# Substitutions in an antibody Fv against a GAF domain-containing protein

The antibody covered a largely helical surface on a GAF domain-containing protein from Erysipelotrichaceae. Nonpolar side chains lay there among lysines and glutamates, and adjoining loops offered further hydrogen-bonding partners. Binding was never measured, and every structure and outcome described here was computed.

Target sequence: MKTILNKQICAFLEESDKIAALSNVSACIQMSYKNINWVGFYFVKDDQLILGPFQGKPACTRIPFDKGVCGKCYRDKSVQRIDNVLAFSGHIACDCDSRSELCVPIIVNGKCVGEIDIDSPITSRFGQEEENEMLQAAYDIAQAYLQHHWI

Starting Fv: VH: EVQLVQSGAEVKKPGSSVKVSCKASGGNFRFSTISWVRQAPGQGLEWMGGILLIDGSANYAQKFQGRVTITADESTSTAYMELSSLRSEDTAVYYCARNLFLRYGDDENFYSWGQGTLVTVSS VL: NFMLTQPHSVSESPGKTVTISCTRSSGSIDIEWVYWYQQRPGSAPTTVIYRDDERPSGVPDRFSGSIDSSSNSASLTISGLKTEDEADYYCQSLDKSTEENVFGGGTKLTVL

The two are predicted to dock like this:
Amino acid sequence: MKTILNKQICAFLEESDKIAALSNVSACIQMSYKNINWVGFYFVKDDQLILGPFQGKPACTRIPFDKGVCGKCYRDKSVQRIDNVLAFSGHIACDCDSRSELCVPIIVNGKCVGEIDIDSPITSRFGQEEENEMLQAAYDIAQAYLQHHWI
Amino acid sequence: EVQLVQSGAEVKKPGSSVKVSCKASGGNFRFSTISWVRQAPGQGLEWMGGILLIDGSANYAQKFQGRVTITADESTSTAYMELSSLRSEDTAVYYCARNLFLRYGDDENFYSWGQGTLVTVSS
Amino acid sequence: NFMLTQPHSVSESPGKTVTISCTRSSGSIDIEWVYWYQQRPGSAPTTVIYRDDERPSGVPDRFSGSIDSSSNSASLTISGLKTEDEADYYCQSLDKSTEENVFGGGTKLTVL
């Protein structure tokens, strides 16, 4: 059921400090996924998405809920697997080298509290296996929110 | 630097079992996978299985399923490989190796190997 | 389920350059990282390249790794060959579907 990466993420989620735990989770994903150029978190705060821990080049610090792949992930409370970001309506070009994106919502008690976001410089980088793996990661992070009282 | 030290050479009869140990020093033992790789005389490297130390779950190559058991003891930073129903073709050098996972220092990202354990199976 | 195919042997003179190929039989070579190991006679393997093209500390910069997507292969290149480079070389990658490590068959490098 859980992959090796899912199990490694669970181990880092034993850390009770949110920033420390999710910093290592982003590093763990970056080390596991070949051909990505950004991986990180956005947190729902102040009616927008606020940049959390990440690996990669500097990114947008604030994303409105009505913009970008991350905004659509929030609005739909569903995974967004985008094979070509240049064809995506409403795309925010935070990194001009990005070509595909996987954004997964973290849902706690029916509310989206944040997102895992991963970008790749090649198109169609993410398939069903990565989507499933990151959906499981987001579920485990949601359990850590409850366990460690990060709400 | 991570170092892996294995138990000494063994001579075994067909039908018996062997258990090889691999003690890790340096680095974070829990955030590792320990793999077992064997090499018969004059042959290449053959992956047998591995153990994820976070939860103790093991995964085995299909060829060895049912004959190999891989375990670990976190308190002693030691992994074990036990191969049962030994045959003469199991004569080989058995290596443990640590897979690269996460950086805790420059050395932690590298695949580290034990010195090898010769297991000779003869009547 | 894929195989990694390496030439059985290669040889070249001291000071020259050799390239050892590692071809993936199915699925893209780009999916998972490729690692390279050196094994001198009577010794345990040691890592010379990790994650396609990175060198561990202490490995000379004359060792380099590369990926060629068009031929679905990885390569280990050793320039400025020295007699001490005479060894067996193995590539390795992960089969994500089974979570098994797959080794190439190995290449014996002879430095003449």

Antibody residues are marked HC (heavy chain) or LC (light chain), and unmarked residues belong to the target. Numbering is sequential along each chain. Each trial modified the current lead, initially the starting Fv.

## Trial 1: LC W33Q

In terms of predicted binding, LC W33Q was neither a gain nor a loss, and it was not kept. Like tryptophan, glutamine hydrogen-bonded to the Met31 backbone and lay against Lys34, suggesting that these contacts did not require an aromatic ring.

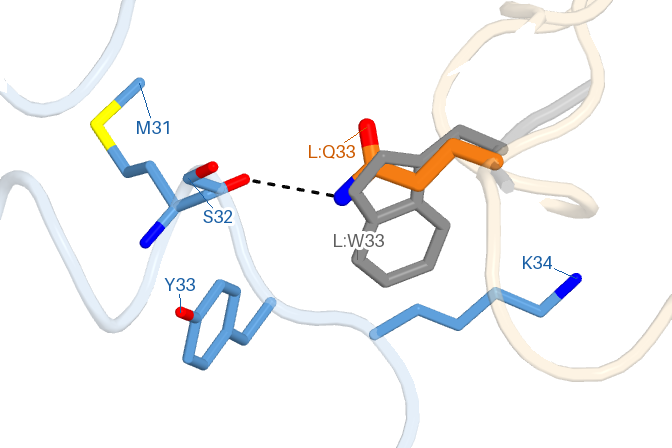
LC W33Q beside target Met31 to Lys34, with the old side chain gray, the new one orange and the target blue. These views use one predicted model apiece and draw its polar contacts as dashes; only those that persist from model to model count as bonds in the text.

## Trial 2: HC F31D and LC I29Q/E32R

The HC F31D plus LC I29Q/E32R variant was predicted to bind far worse. HC Phe31 had rested on Ala11 and Phe12, while both LC positions made backbone hydrogen bonds to Lys34. No reliable complex emerged. A carboxylate facing a nonpolar patch, or arginine near lysine, could have been responsible.

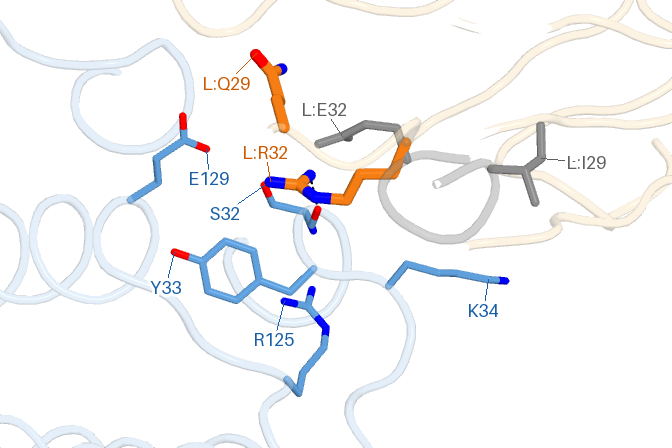
LC E32R and I29Q with target Tyr33, Lys34, Arg125 and Glu129.

## Trial 3: LC R51F

When LC R51F was applied, binding was expected to strengthen, and this variant became the current lead. Both side chains only grazed Met31, but neighboring LC Asp52 now packed against its salt-bridge partner, Lys34. Removing a positive charge near that lysine may have helped.

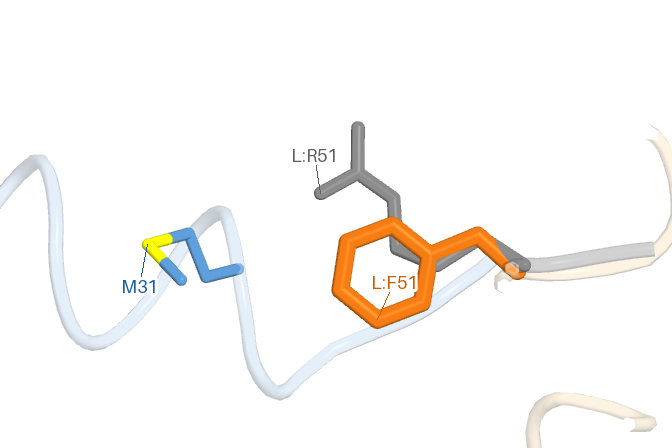
LC R51F beside target Met31.

## Trial 4: HC L52F and LC D52E

For modelled binding, HC L52F with LC D52E was a large step backward. HC Phe52 extended leucine's contact with Lys7 to Gln8, while LC Glu52 kept the Lys34 salt bridge without the packing. Despite gains elsewhere, HC Asp55 lost its salt bridge to Lys7, and LC Ile31 left Arg125. Either larger side chain may have disturbed the fit.

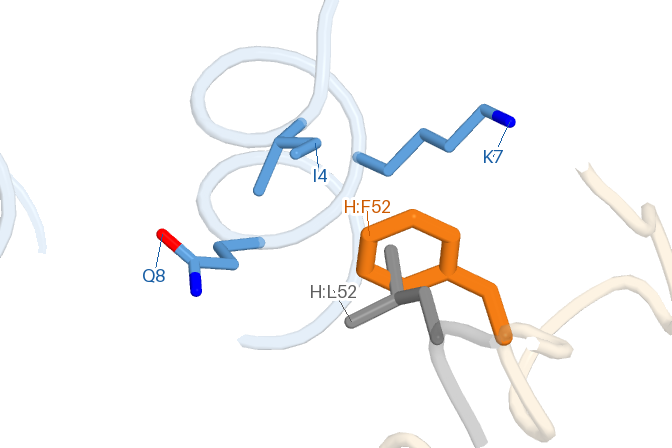
HC L52F with target Ile4, Lys7 and Gln8.

## Trial 5: HC D55L/F101M and LC I31N

The HC D55L/F101M plus LC I31N variant bound worse in the prediction. HC Met101 preserved contact with Gln8 and Phe12, but HC Leu55 replaced the Lys7 salt bridge with simple packing. LC Asn31 gave up Arg125 and only brushed Lys34. The individual costs could not be separated.

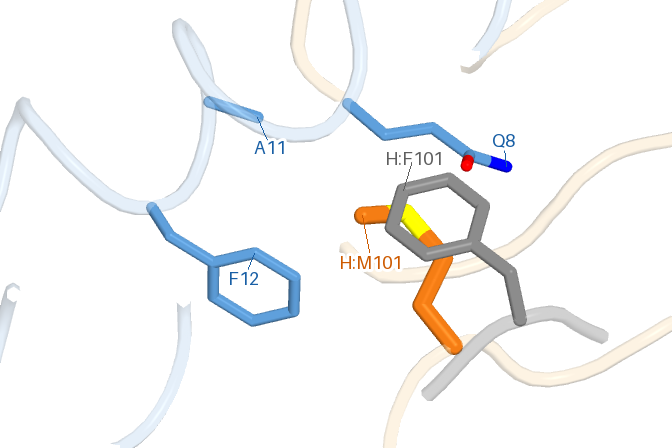
HC F101M with target Gln8, Ala11 and Phe12.

## Trial 6: LC I29Q/D52E/S97Y

With LC I29Q/D52E/S97Y applied, binding was expected to weaken greatly. LC Ile29 and LC Asp52 had both held Lys34, whereas LC Ser97 scarcely reached Glu129. The variant could not be placed reliably, so disruption around Lys34 remained only a possible cause.

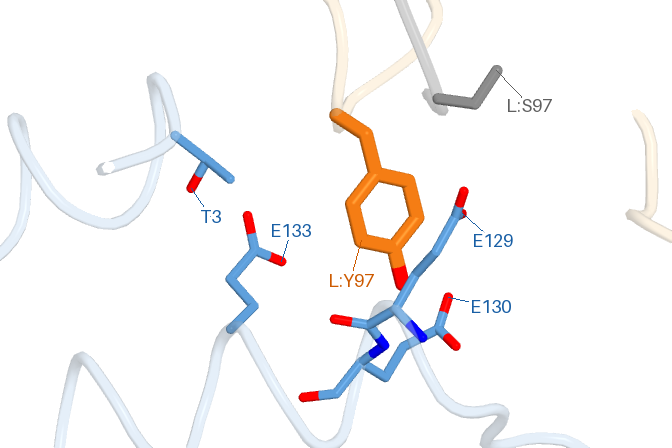
LC S97Y, overlaid on the earlier pose, with target Thr3, Glu129, Glu130 and Glu133.

## Trial 7: HC F31M and LC I29W

In computed binding, HC F31M with LC I29W was about level with the current lead, which stayed in place. HC Met31 still covered Phe12, and LC Trp29 kept the backbone bond to Lys34. LC Asp30 gained contact with Ile122, while LC Trp33 lost its bond to target Met31 and LC Asp52 its packing against Lys34.

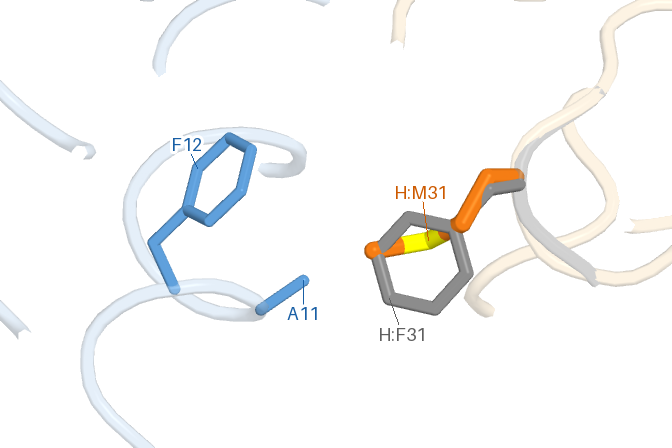
HC F31M with target Ala11 and Phe12.

## Trial 8: HC G56L/R103K and LC E32T

The HC G56L/R103K plus LC E32T variant was predicted to bind about as well, and was set aside. Neither HC position engaged the target consistently, before or after. LC Thr32 retained the backbone hydrogen bond to Lys34, which apparently needed no acidic side chain.

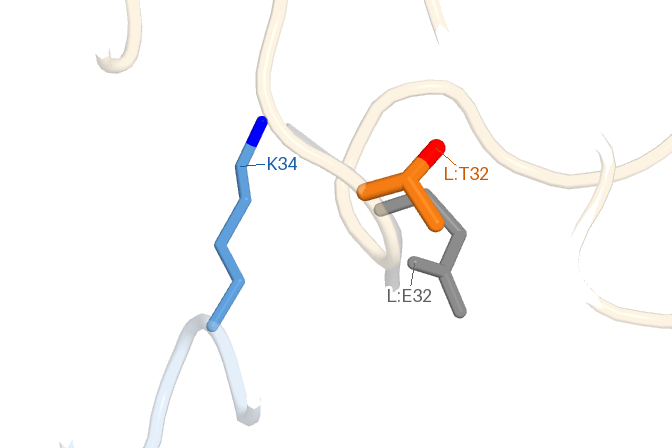
LC E32T beside target Lys34.

## Trial 9: HC R30P and LC D30S

When HC R30P and LC D30S were introduced, modelled binding weakened. Proline, being uncharged, could not preserve the salt bridge to Glu14. LC Ser30 made backbone bonds to Lys34 as well as Asn35, but HC Asp55 lost its Lys7 salt bridge and HC Phe101 left Phe12. LC Glu99 also approached the like-charged Glu133, possibly adding repulsion.

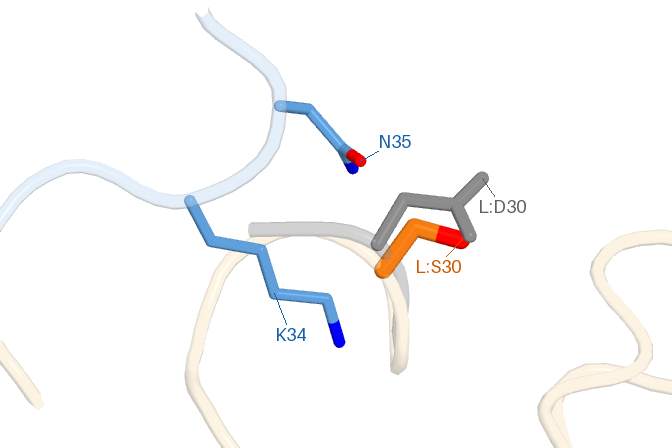
LC D30S with target Lys34 and Asn35.

## Trial 10: LC F51V

In terms of predicted binding, LC F51V made little difference, so phenylalanine stayed. Valine lost the marginal contact with Met31, and LC Trp33 gained a bond to the Ser32 backbone. This tolerance suggested that trial 3 owed more to removing arginine than to adding a ring.

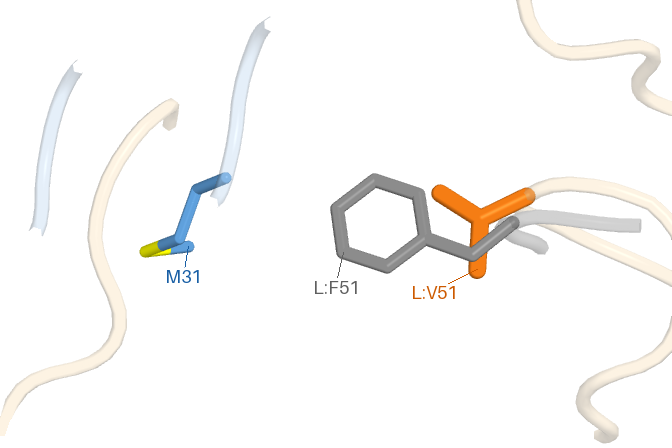
LC F51V beside target Met31.

## Trial 11: HC R30Y/I54V

The HC R30Y/I54V variant was predicted to bind better and became the current lead. Tyrosine exchanged the Glu14 salt bridge for a hydrogen bond, and the smaller valine still rested on Ala11. These contacts did not readily explain the gain.

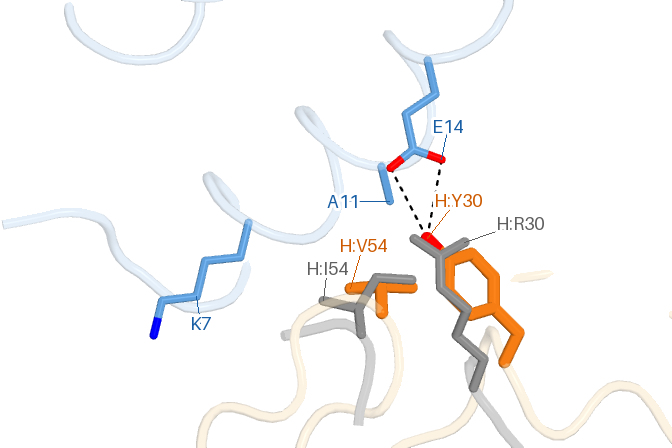
HC I54V and R30Y with target Lys7, Ala11 and Glu14.

## Trial 12: HC L102V and LC I29Y/D30S

Once HC L102V and LC I29Y/D30S were applied, computed binding weakened sharply. HC Val102 still met Phe12, and the LC backbone bonds to Lys34 and Asn35 survived. The losses lay elsewhere: HC Asn109 no longer packed against Met31, nor LC Asp52 against Lys34. They hardly accounted for so large a decline.

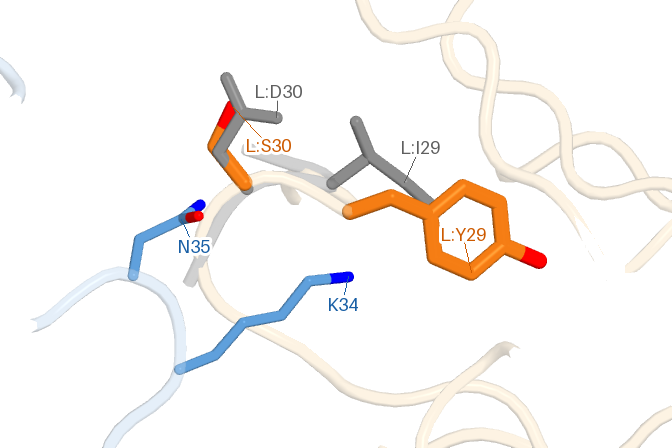
LC D30S and I29Y with target Lys34 and Asn35.

## Trial 13: HC D55E/F101H and LC W33E

For predicted binding, HC D55E/F101H with LC W33E was a major setback, and no dependable pose was found. HC Asp55 had lain against Lys7, HC Phe101 against Gln8 and Phe12, and LC Trp33 against Lys34. Histidine may have suited Phe12 poorly, and glutamate, unlike tryptophan or glutamine, could not ordinarily donate a hydrogen bond to the Met31 backbone.

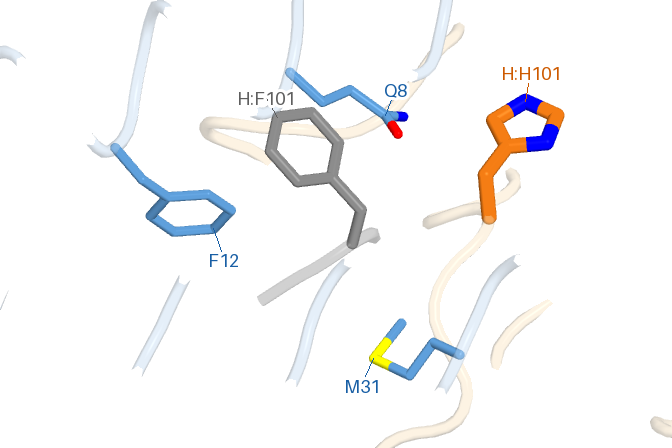
HC F101H, overlaid on the earlier pose, with target Gln8, Phe12 and Met31.

## Trial 14: HC L52D

The HC L52D variant bound far worse in the model. Leucine had packed along Lys7 and Gln8, whereas aspartate only skimmed Ile4 and Lys7, and HC Asn109 lost contact with Met31. No salt bridge formed despite the nearby lysine. This single substitution suggested that the site needed nonpolar contact with the hydrocarbon stems of Lys7 and Gln8.

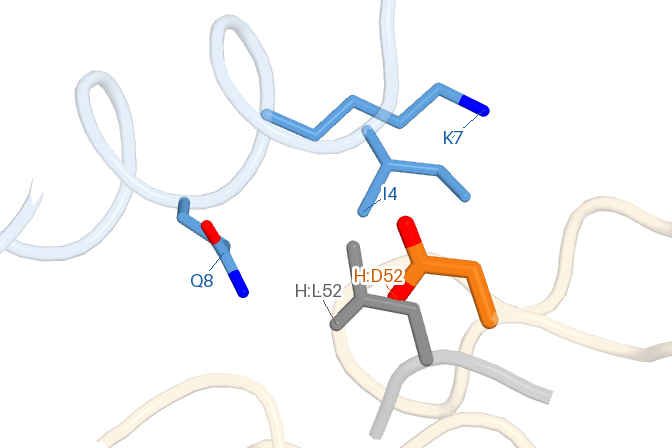
HC L52D with target Ile4, Lys7 and Gln8.

## Trial 15: HC Y30R/Y111G and LC D30L

When HC Y30R/Y111G and LC D30L were applied, binding was expected to strengthen, and all three were carried forward. HC Arg30 restored the Glu14 salt bridge, while HC position 111 remained without a stable contact. LC Leu30 kept the backbone bond to Asn35 and added packing against Ile122. LC Phe51 settled onto Met31 as HC Asn109 left it. The new nonpolar contacts plausibly helped, although no substitution was tested alone.

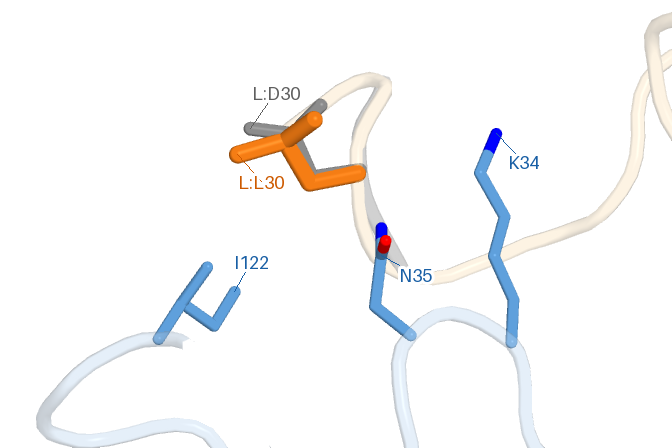
LC D30L with target Lys34, Asn35 and Ile122.

## Trial 16: HC T33H and LC I29D

In terms of modelled binding, HC T33H with LC I29D fell far behind the current lead. HC Thr33 had lightly touched Gln8, and LC Ile29 had bonded to Lys34 through the backbone. Without a trustworthy pose, neither the added bulk nor the new charge could be singled out.

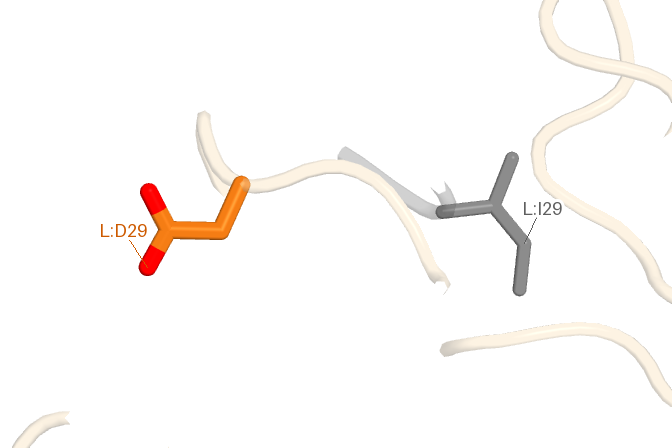
LC I29D, overlaid on the earlier pose, with no target residue near enough to draw.

## Trial 17: HC L102F

The HC L102F variant was predicted to bind about equally well and was not adopted. The ring reached beyond Phe12 to Gln8, Cys28 and Met31, and HC Phe31 gained contacts with Gln8 and Ala11. However, HC Phe101 lost Gln8 and Phe12, and LC Trp33 lost its Met31 bond. Gains and losses appeared to cancel.

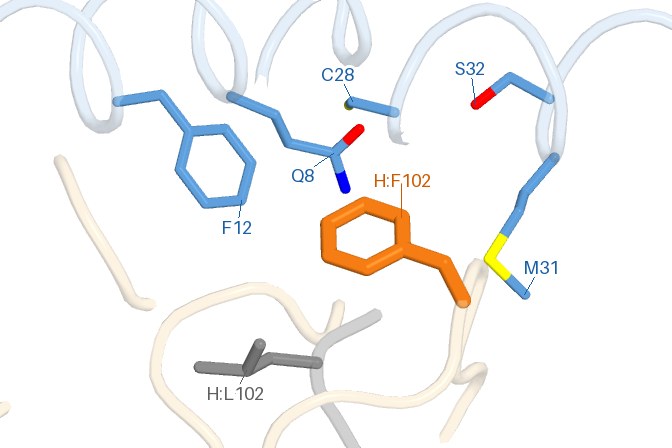
HC L102F, with the old binder overlaid on the new pose, beside target Gln8, Phe12, Cys28 and Met31.

## HC I54V/Y111G and LC D30L/R51F

The best design came from trial 15 and differed from the start by HC I54V/Y111G and LC D30L/R51F. It was predicted to bind far better than the starting Fv, with a confidently modelled interface.

Final Fv: VH: EVQLVQSGAEVKKPGSSVKVSCKASGGNFRFSTISWVRQAPGQGLEWMGGILLVDGSANYAQKFQGRVTITADESTSTAYMELSSLRSEDTAVYYCARNLFLRYGDDENFGSWGQGTLVTVSS VL: NFMLTQPHSVSESPGKTVTISCTRSSGSILIEWVYWYQQRPGSAPTTVIYFDDERPSGVPDRFSGSIDSSSNSASLTISGLKTEDEADYYCQSLDKSTEENVFGGGTKLTVL

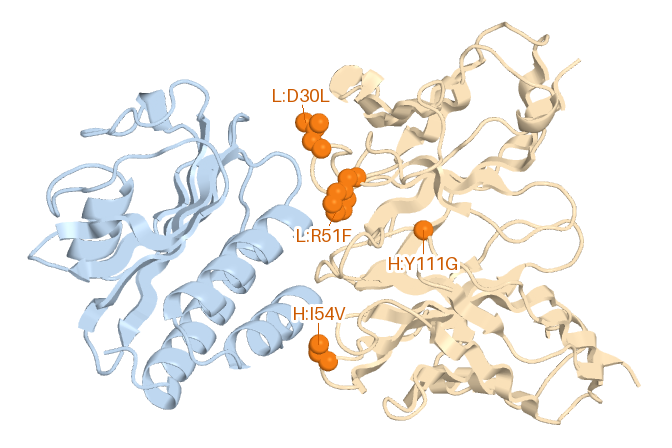
The final complex, with the target pale blue, the binder pale orange and side chains that differ from the start as orange spheres.

On the helix spanning Lys7 to Glu14, the predictions favored nonpolar side chains: HC Leu52 along Lys7 and Gln8, HC Val54 on Ala11, and HC Phe31, HC Phe101 and HC Leu102 around Phe12. Polar contacts flanked them, with HC Ser57 bonding to Lys7 and arginine or tyrosine at HC position 30 engaging Glu14.

Around Lys34 and Asn35, they favored backbone bonds from LC positions 29, 30 and 32, a salt bridge from LC Asp52, and a hydrogen-bond donor at LC position 33. Nonpolar residues suited LC positions 30, 31 and 51, near Ile122, Arg125 and Met31 respectively. LC Lys96 paired with Glu133, and LC Glu99 held Thr3 and Ile4.

The predictions argued most directly against aspartate at HC position 52 and arginine at LC position 51. Glutamine or aspartate at LC position 29, glutamate at LC position 52, serine at LC position 30 and replacements of HC Phe101 also warranted caution, although these fared poorly in combinations and were never tested alone.